Nanobody replacements against the tail terminator

The target is the tail terminator: MFAYHAQVVRDWLDENMPVRVSTDVPKTRPAQLITIDSAPISSGYSGAKARVLARRRLIIYSWGANELDAYNLIEQTREWLLKLPGKGRGVHAVDIAGEPARRDDIESETRRFVMTVDVVMRSNP

The starting nanobody, numbered sequentially along its chain, is: QLQLVESGGGLVQAGGSMRLSCAASRNIADSAVGWHRQAPGKQRELVAKIDSVGSKYADSVKGRFTISRDNTKNTVYLQMNSLKVEDTAVYYCAAWESSEGQYYWGQGTQVTVSS

Folding the sequences together gives this model.
Amino acid sequence: MFAYHAQVVRDWLDENMPVRVSTDVPKTRPAQLITIDSAPISSGYSGAKARVLARRRLIIYSWGANELDAYNLIEQTREWLLKLPGKGRGVHAVDIAGEPARRDDIESETRRFVMTVDVVMRSNP
Amino acid sequence: QLQLVESGGGLVQAGGSMRLSCAASRNIADSAVGWHRQAPGKQRELVAKIDSVGSKYADSVKGRFTISRDNTKNTVYLQMNSLKVEDTAVYYCAAWESSEGQYYWGQGTQVTVSS
């Protein structure tokens, strides 16, 4: 059985980063926030590998008080994600499938960056 | 830029209490602020953090430590109750400063819990 990848990543980042990390956008938002969405992925494993490995996709946003704030948040998030494999959390590898790009939230006028991350999950023994 | 000064550390008996203070050189009311600790031979770990929404704690300190802030004094506190020998560490205050988009760290204050 595979651990829920969004929860695993949320917990890892929330334990290691100063800012709040959430799997949804809270009604009351702090000035700095990391949000994590699951996204579908069509690439996976087959045969014997599919019993022990699974590829999952996450869409990660940083929300900041200004452009530099949001940018540095997503870059620090990227660095922490690259440290996640091999920490006993069921994550075998992390691939940055889409590097950080600016994607402001027009409705709230909040500066945001987005990146797409693939995680290779290892089945829980 | 942002300067953080920890105070309040020292020697305390197991089961005792201690309050750490982190004074900031400027307004941090909208900043994420955290307390970290590093015991000898151990990795630095986040023990508590606070933002405008609320606070969060590491499992190892939950129910014993309380983080709070006084925005009129630009100060963040860590109230540590029911202290254990395992809590012995250098405690660091850190704040995320939006103008630079990074964490700023204090110099640390030693907490020693004796049995």

All structures and binding effects here are computed predictions rather than experimental measurements.

Is the nanobody with Ser52 to Trp, Val53 to Leu, Trp96 to Leu and Ser98 to Asn the better binder?

Prediction: No, it is far worse. Originally, binder Val53 rests against target Arg20, Thr28 and Pro30, while binder Trp96 spans target Val19, Gln32, Asn72, Leu73 and Gln76. The variant cannot be placed reliably, and no single replacement can be blamed.

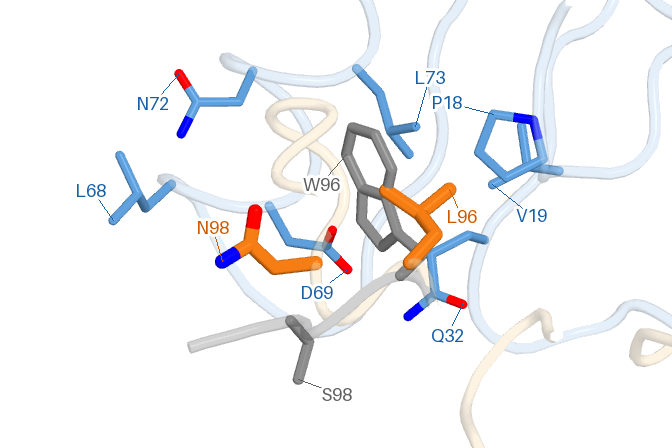
Trp96 to Leu and Ser98 to Asn are overlaid on the earlier pose near target Gln32 and Asp69, with old side chains gray, new ones orange and target residues blue. Here and below, any dashes link polar atoms that lie close in one sampled model; the text counts only contacts that most of the models share.

Does Trp96 to Ser alone leave binding unchanged?

Prediction: No, binding drops sharply, with no dependable pose. Serine is probably too small to replace the ring's broad packing and hydrogen bond to target Asp69 in this setting.

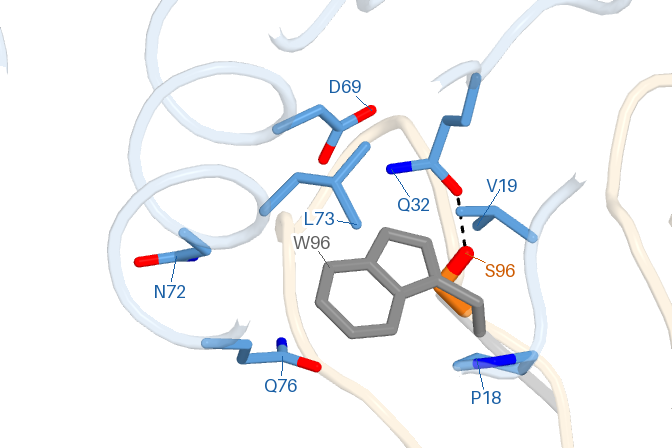
Trp96 to Ser is shown near target Asp69, Asn72 and Leu73.

With Gln102 to Gly, does the binder become less sticky?

Prediction: No, it becomes stickier, and this is the new baseline. Neither residue at this CDR3 position holds a lasting contact with the target, so contacts do not explain the gain. Glycine may let the loop bend more favorably.

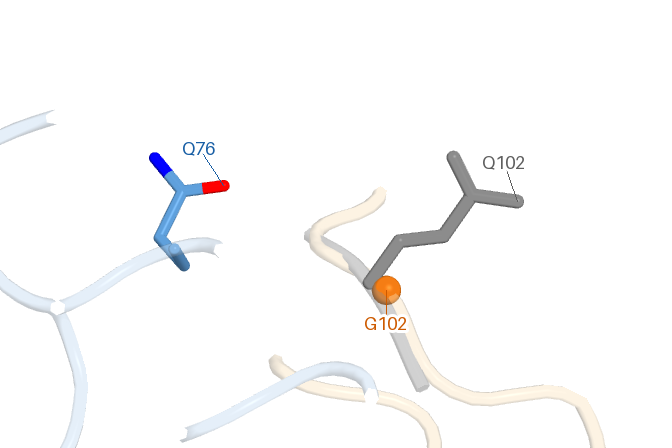
Gln102 to Gly is shown near target Gln76.

Do Trp96 to Leu and Gly101 to Gln make a better binder?

Prediction: No, a much worse one. Leucine loses tryptophan's reach to target Pro18, Val19 and Gln76 and its hydrogen bond to Asp69. Binder positions 100 and 101 also lose their backbone hydrogen bonds to target Asn72. A new one from binder Ala32 to target Gln32 apparently cannot compensate.

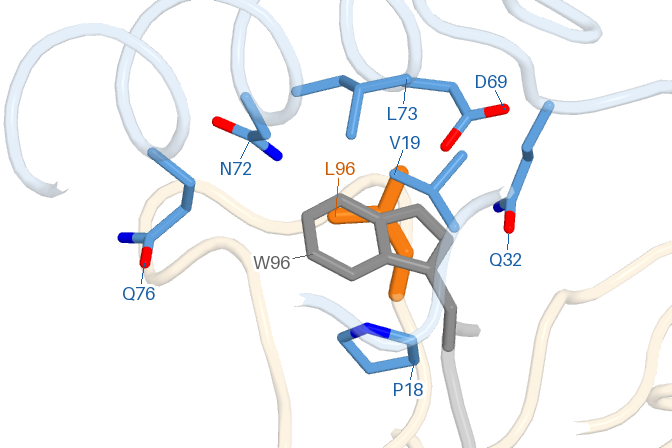
Trp96 to Leu is shown among target Gln32, Asp69 and Leu73.

Does Val53 to Tyr leave binding unchanged?

Prediction: No, binding falls steeply. This CDR2 valine lies against target Arg20 and Pro30, whereas tyrosine leaves Arg20 and covers Thr28, Arg29 and Pro30. Binder Glu100 also loses its backbone bond to target Asn72, suggesting that the bulky ring shifts the fit.

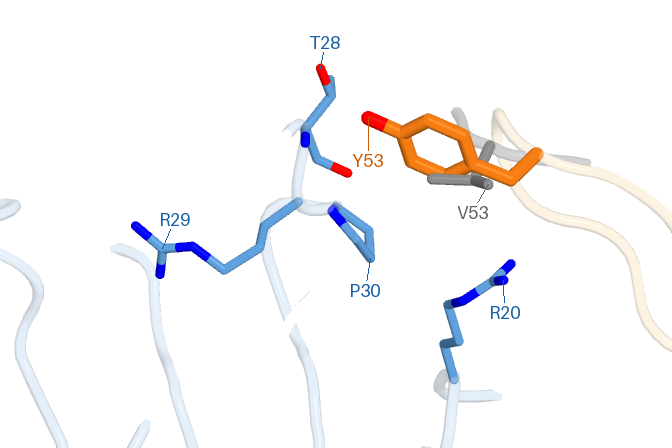
Val53 to Tyr is shown beside target Arg20 and Pro30.

With Asp30 to Asn, does the binder become less sticky?

Prediction: No, it is about equally sticky, and the baseline stays. Both CDR1 residues only graze target Ala31 and Gln32, so the charge seems to matter little here.

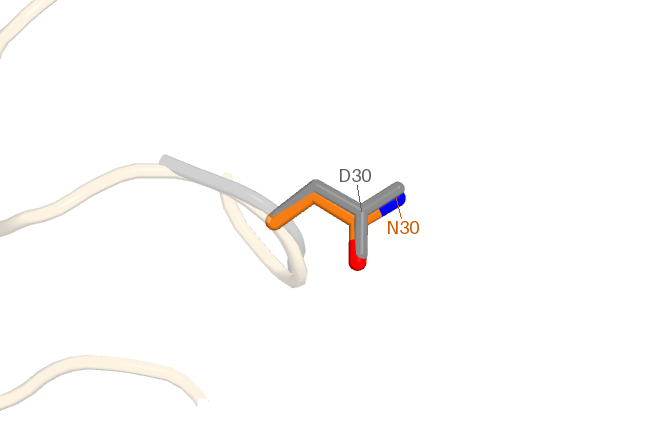
Asp30 to Asn is shown with no target residue close enough to draw.

Is the variant with Gly54 to Glu and Trp96 to Ser the better binder?

Prediction: No, it is far worse. The glutamate gains a salt bridge to target Arg20, and the serine hydrogen-bonds to target Gln32. Here these gains seem outweighed by losing tryptophan's contacts and the backbone bond from binder Glu100 to target Asn72.

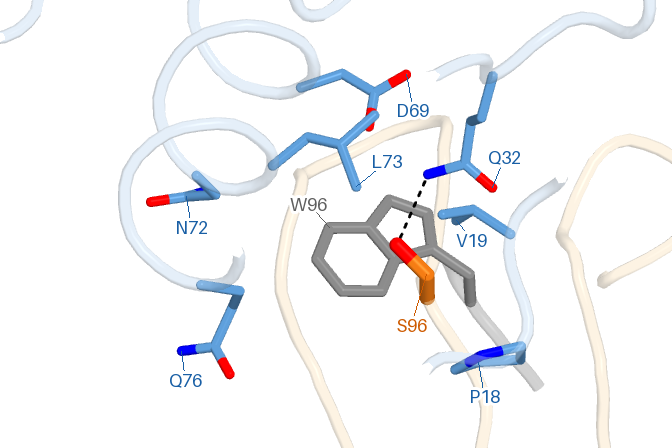
Trp96 to Ser is shown near target Gln32 and Asp69.

Do Ala32 to Leu and Gly101 to Leu leave binding unchanged?

Prediction: No, binding goes far down, and no reliable complex emerges. In the baseline, binder Ala32 fits against target Pro18 and Val19, and the Gly101 backbone bonds to target Asn72. Leucine could crowd either spot.

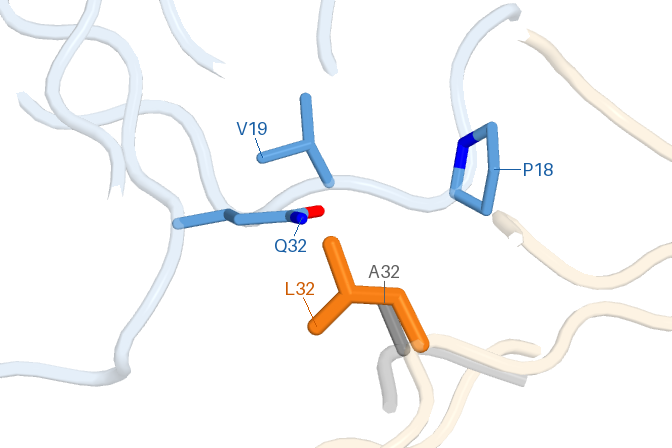
Ala32 to Leu is shown beside target Pro18, Val19 and Gln32.

With Lys49 to Thr, Val53 to Phe, Ser98 to Arg and Glu100 to Leu, does the binder become less sticky?

Prediction: Yes, much less, and its placement is uncertain. Binder Lys49 forms a salt bridge with target Asp14 and hydrogen bonds to the target backbone at Asp14, Met17 and Val19. Short, neutral threonine is unlikely to reproduce this, though the other replacements may also hurt.

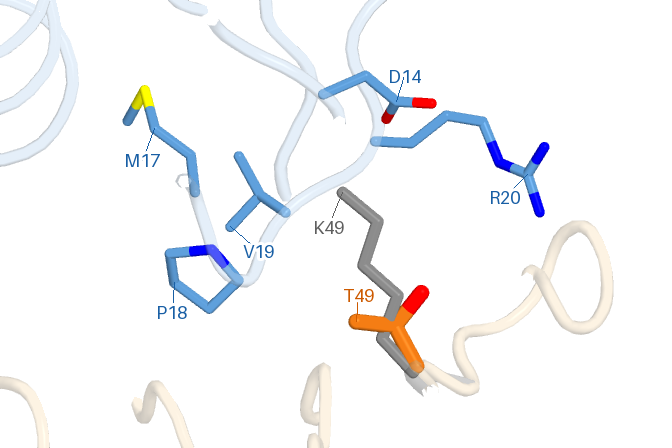
Lys49 to Thr is overlaid on the earlier pose near target Asp14, Met17 and Val19.

Do Gly54 to Arg and Tyr103 to Asp make a better binder?

Prediction: No, a far worse one, without a trustworthy pose. The new arginine may repel target Arg20, while aspartate puts a charge where an aromatic ring lay against target Pro18. Either could account for the loss.

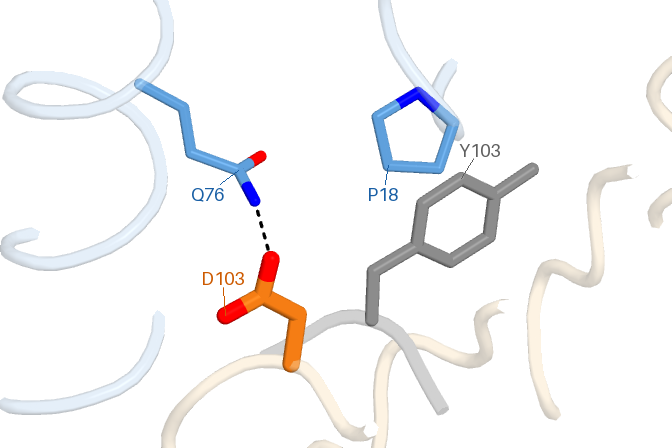
Tyr103 to Asp is shown near target Pro18 and Gln76.

Do Asp51 to Gly, Val53 to Thr, Lys56 to Ser and Glu100 to Ala leave binding unchanged?

Prediction: No, binding drops greatly, and the pose is unresolved. This round removes the charges that pair binder Asp51 with target Arg20 and binder Lys56 with target Asp14, a plausible but unisolated cause.

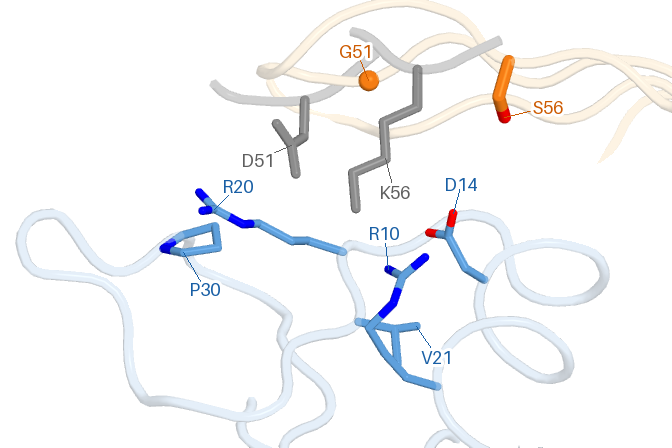
Lys56 to Ser and Asp51 to Gly are shown near target Asp14 and Arg20.

With Ala29 to Val, Ser52 to Asp, Gly54 to Ser and Gly102 to Gln, does the binder become less sticky?

Prediction: Yes, less sticky. Binder Asp52 gains a hydrogen bond to the backbone of target Ala31, but binder Asp51 and Lys56 lose their salt bridges. Those losses, or undoing the helpful Gly102, may explain the decline.

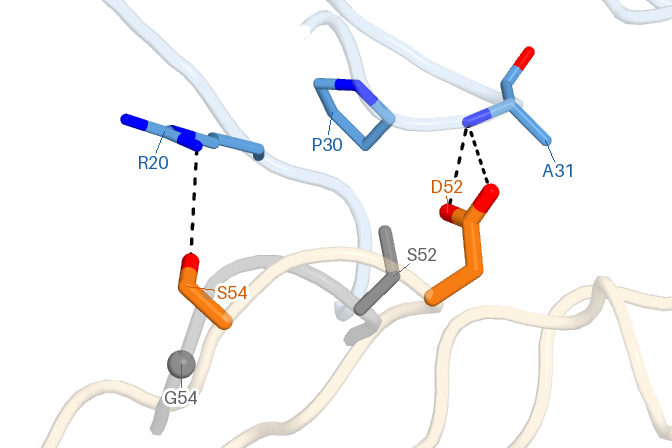
Ser52 to Asp and Gly54 to Ser are shown near target Arg20, Pro30 and Ala31.

Is the variant with Tyr57 to Asp, Trp96 to Ser, Glu97 to Asp and Tyr103 to Phe the better binder?

Prediction: Yes, it is better, and all four replacements enter the baseline. Contacts gather around target Gln32, which hydrogen-bonds to binder Ser96 and the Ala32 backbone and lies against Ser98. Binder Phe103 keeps target Pro18 and adds Gln76, while binder Asp97 only brushes the target and Asp57 makes no lasting contact. Ser96 fared badly earlier, even with similar Gln32 bonds, so its companions probably matter, though which one is unclear.

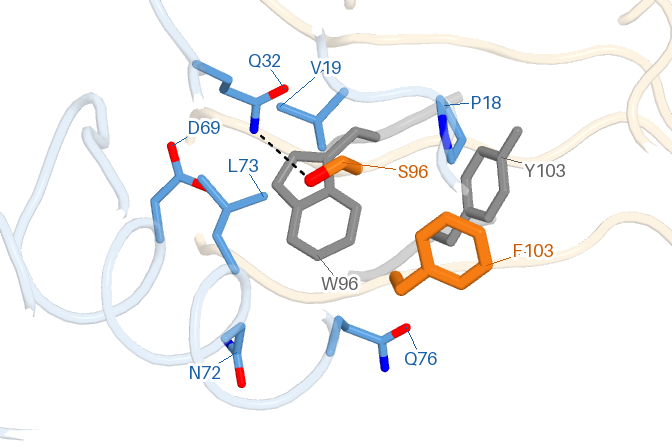
Trp96 to Ser and Tyr103 to Phe are shown near target Pro18, Gln32 and Gln76.

Do Ser52 to Asp and Gly54 to Glu leave binding unchanged?

Prediction: No, binding goes up, and both join the baseline. Where the old residues scarcely reach the target, Asp52 settles against target Pro30 and Ala31, bonding to the latter's backbone, and Glu54 forms a salt bridge with target Arg20. Acids seem well matched to this backbone and positive charge, although their separate shares are unknown.

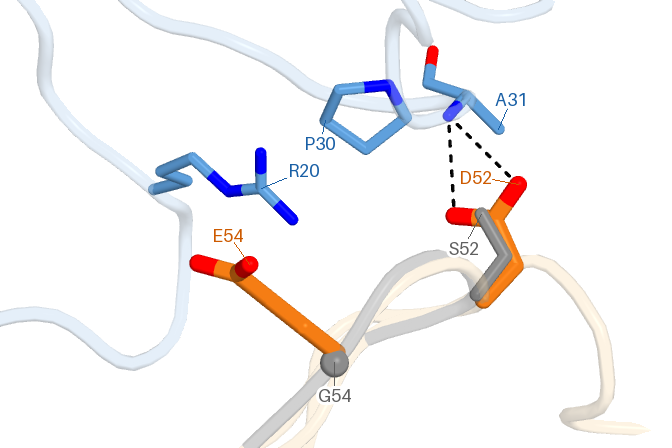
Ser52 to Asp and Gly54 to Glu are shown beside target Arg20, Pro30 and Ala31.

With Asp52 to Lys, does the binder become less sticky?

Prediction: Yes, far less, with no convincing pose. Lysine's side chain cannot accept a hydrogen bond from the backbone of target Ala31, and its length and positive charge probably suit this arginine-bearing patch poorly.

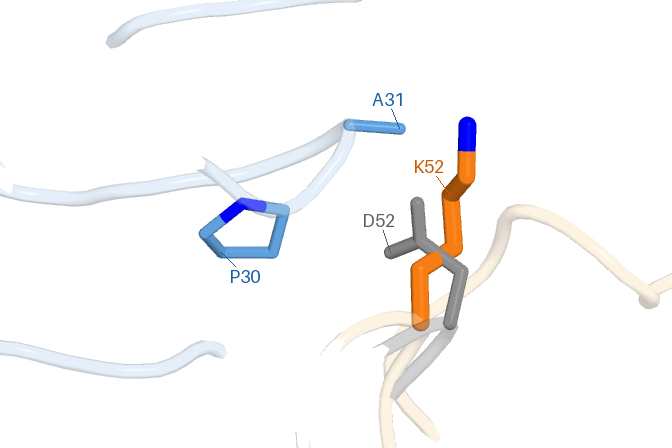
Asp52 to Lys is overlaid on the earlier pose near target Pro30 and Ala31.

Do Asp30 to Asn, Ser31 to Asp, Lys56 to Asp and Gly102 to Arg make a better binder?

Prediction: No, a much worse one. Reversing the charge at binder position 56 removes a like-charge encounter with target Arg10 but sacrifices the salt bridge to Asp14. Packing against target Glu15, Arg20 and Ala31 also thins. New contacts from binder Phe103 to target Met17 and Leu73 apparently fall short of compensating.

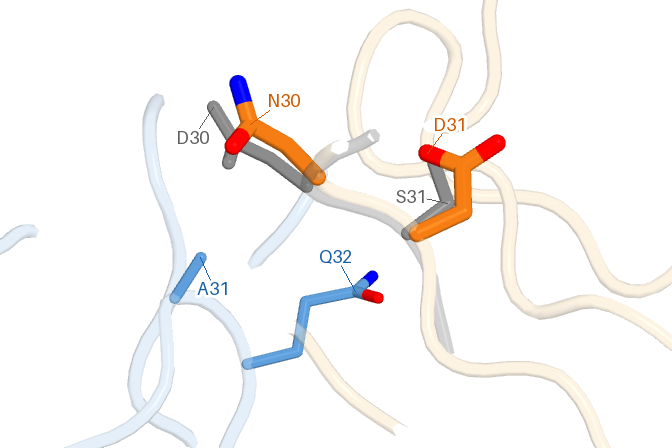
Asp30 to Asn and Ser31 to Asp are shown near target Ala31 and Gln32.

Do Asp30 to Asn, Asp52 to Asn, Glu54 to Gly and Ser96 to Trp leave binding unchanged?

Prediction: No, binding falls sharply. Binder Asn52 keeps the bond to target Ala31, but glycine gives up the salt bridge to target Arg20, and tryptophan trades serine's bonds to target Gln32 for packing and a bond to Asp69. Several of these changes may contribute.

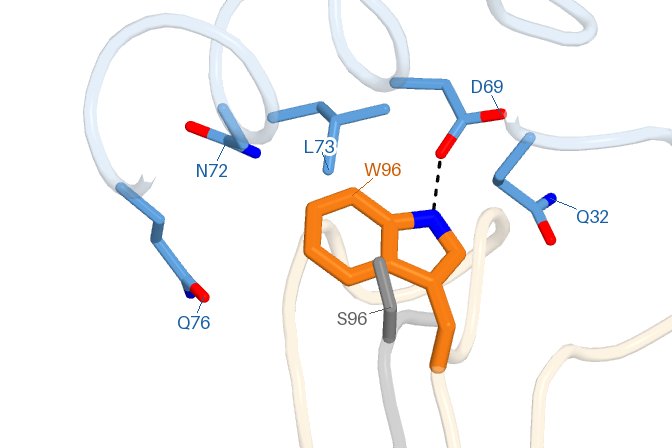
Ser96 to Trp is shown among target Gln32, Asp69 and Leu73.

With Ser96 to Trp and Phe103 to Tyr, does the binder become less sticky?

Prediction: Yes, far less. Tyrosine touches the same target residues as phenylalanine. Tryptophan regains broad packing, but the hydrogen bonds from binder positions 32 and 96 to target Gln32 disappear. That network now seems worth more than the large ring, though neither replacement is isolated here.

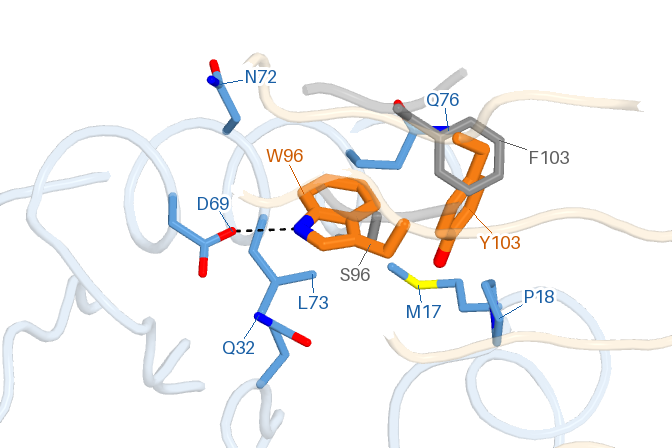
Ser96 to Trp and Phe103 to Tyr are shown near target Pro18, Gln32 and Gln76.

The best design carries Ser52 to Asp, Gly54 to Glu, Tyr57 to Asp, Trp96 to Ser, Glu97 to Asp, Gln102 to Gly and Tyr103 to Phe. It is predicted to bind far better than the start, with a confidently modelled interface. Its sequence is: QLQLVESGGGLVQAGGSMRLSCAASRNIADSAVGWHRQAPGKQRELVAKIDDVESKDADSVKGRFTISRDNTKNTVYLQMNSLKVEDTAVYYCAASDSSEGGFYWGQGTQVTVSS

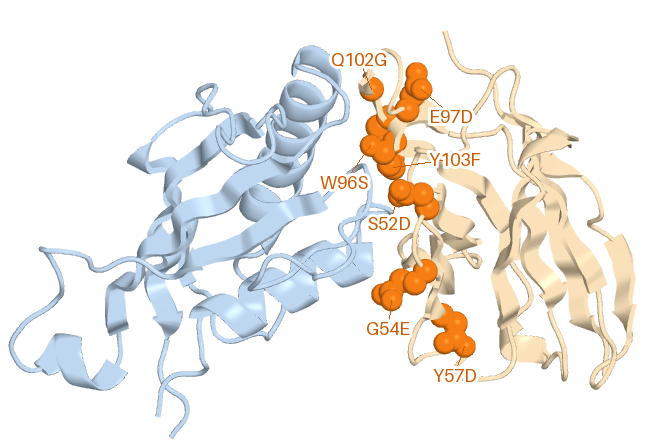
The final complex is shown with the target pale blue, the binder pale orange and changed side chains as orange spheres.

What does this target want from a binder?

The predictions favor matched charges in the binder's CDR2: Lys49 and Lys56 for target Asp14, and Asp51 and Glu54 for target Arg20. Alongside them, they favor a short hydrogen-bond acceptor, Asp52, for the backbone of target Ala31, and compact Val53 against target Pro30. Target Pro18 is covered by the binder's small Ala32 and aromatic Phe103. In CDR3 they favor flexible Gly102, and Ser96 bonding to target Gln32 when accompanied by binder Asp57, Asp97 and Phe103; without that group, tryptophan fares better.

The clearest replacements to avoid are lysine at binder position 52 and tyrosine at 53. Rounds with several replacements also argue, less directly, against bulk at 32 or 101, positive charge at 54, an acid at 103, and giving up the CDR2 salt bridges.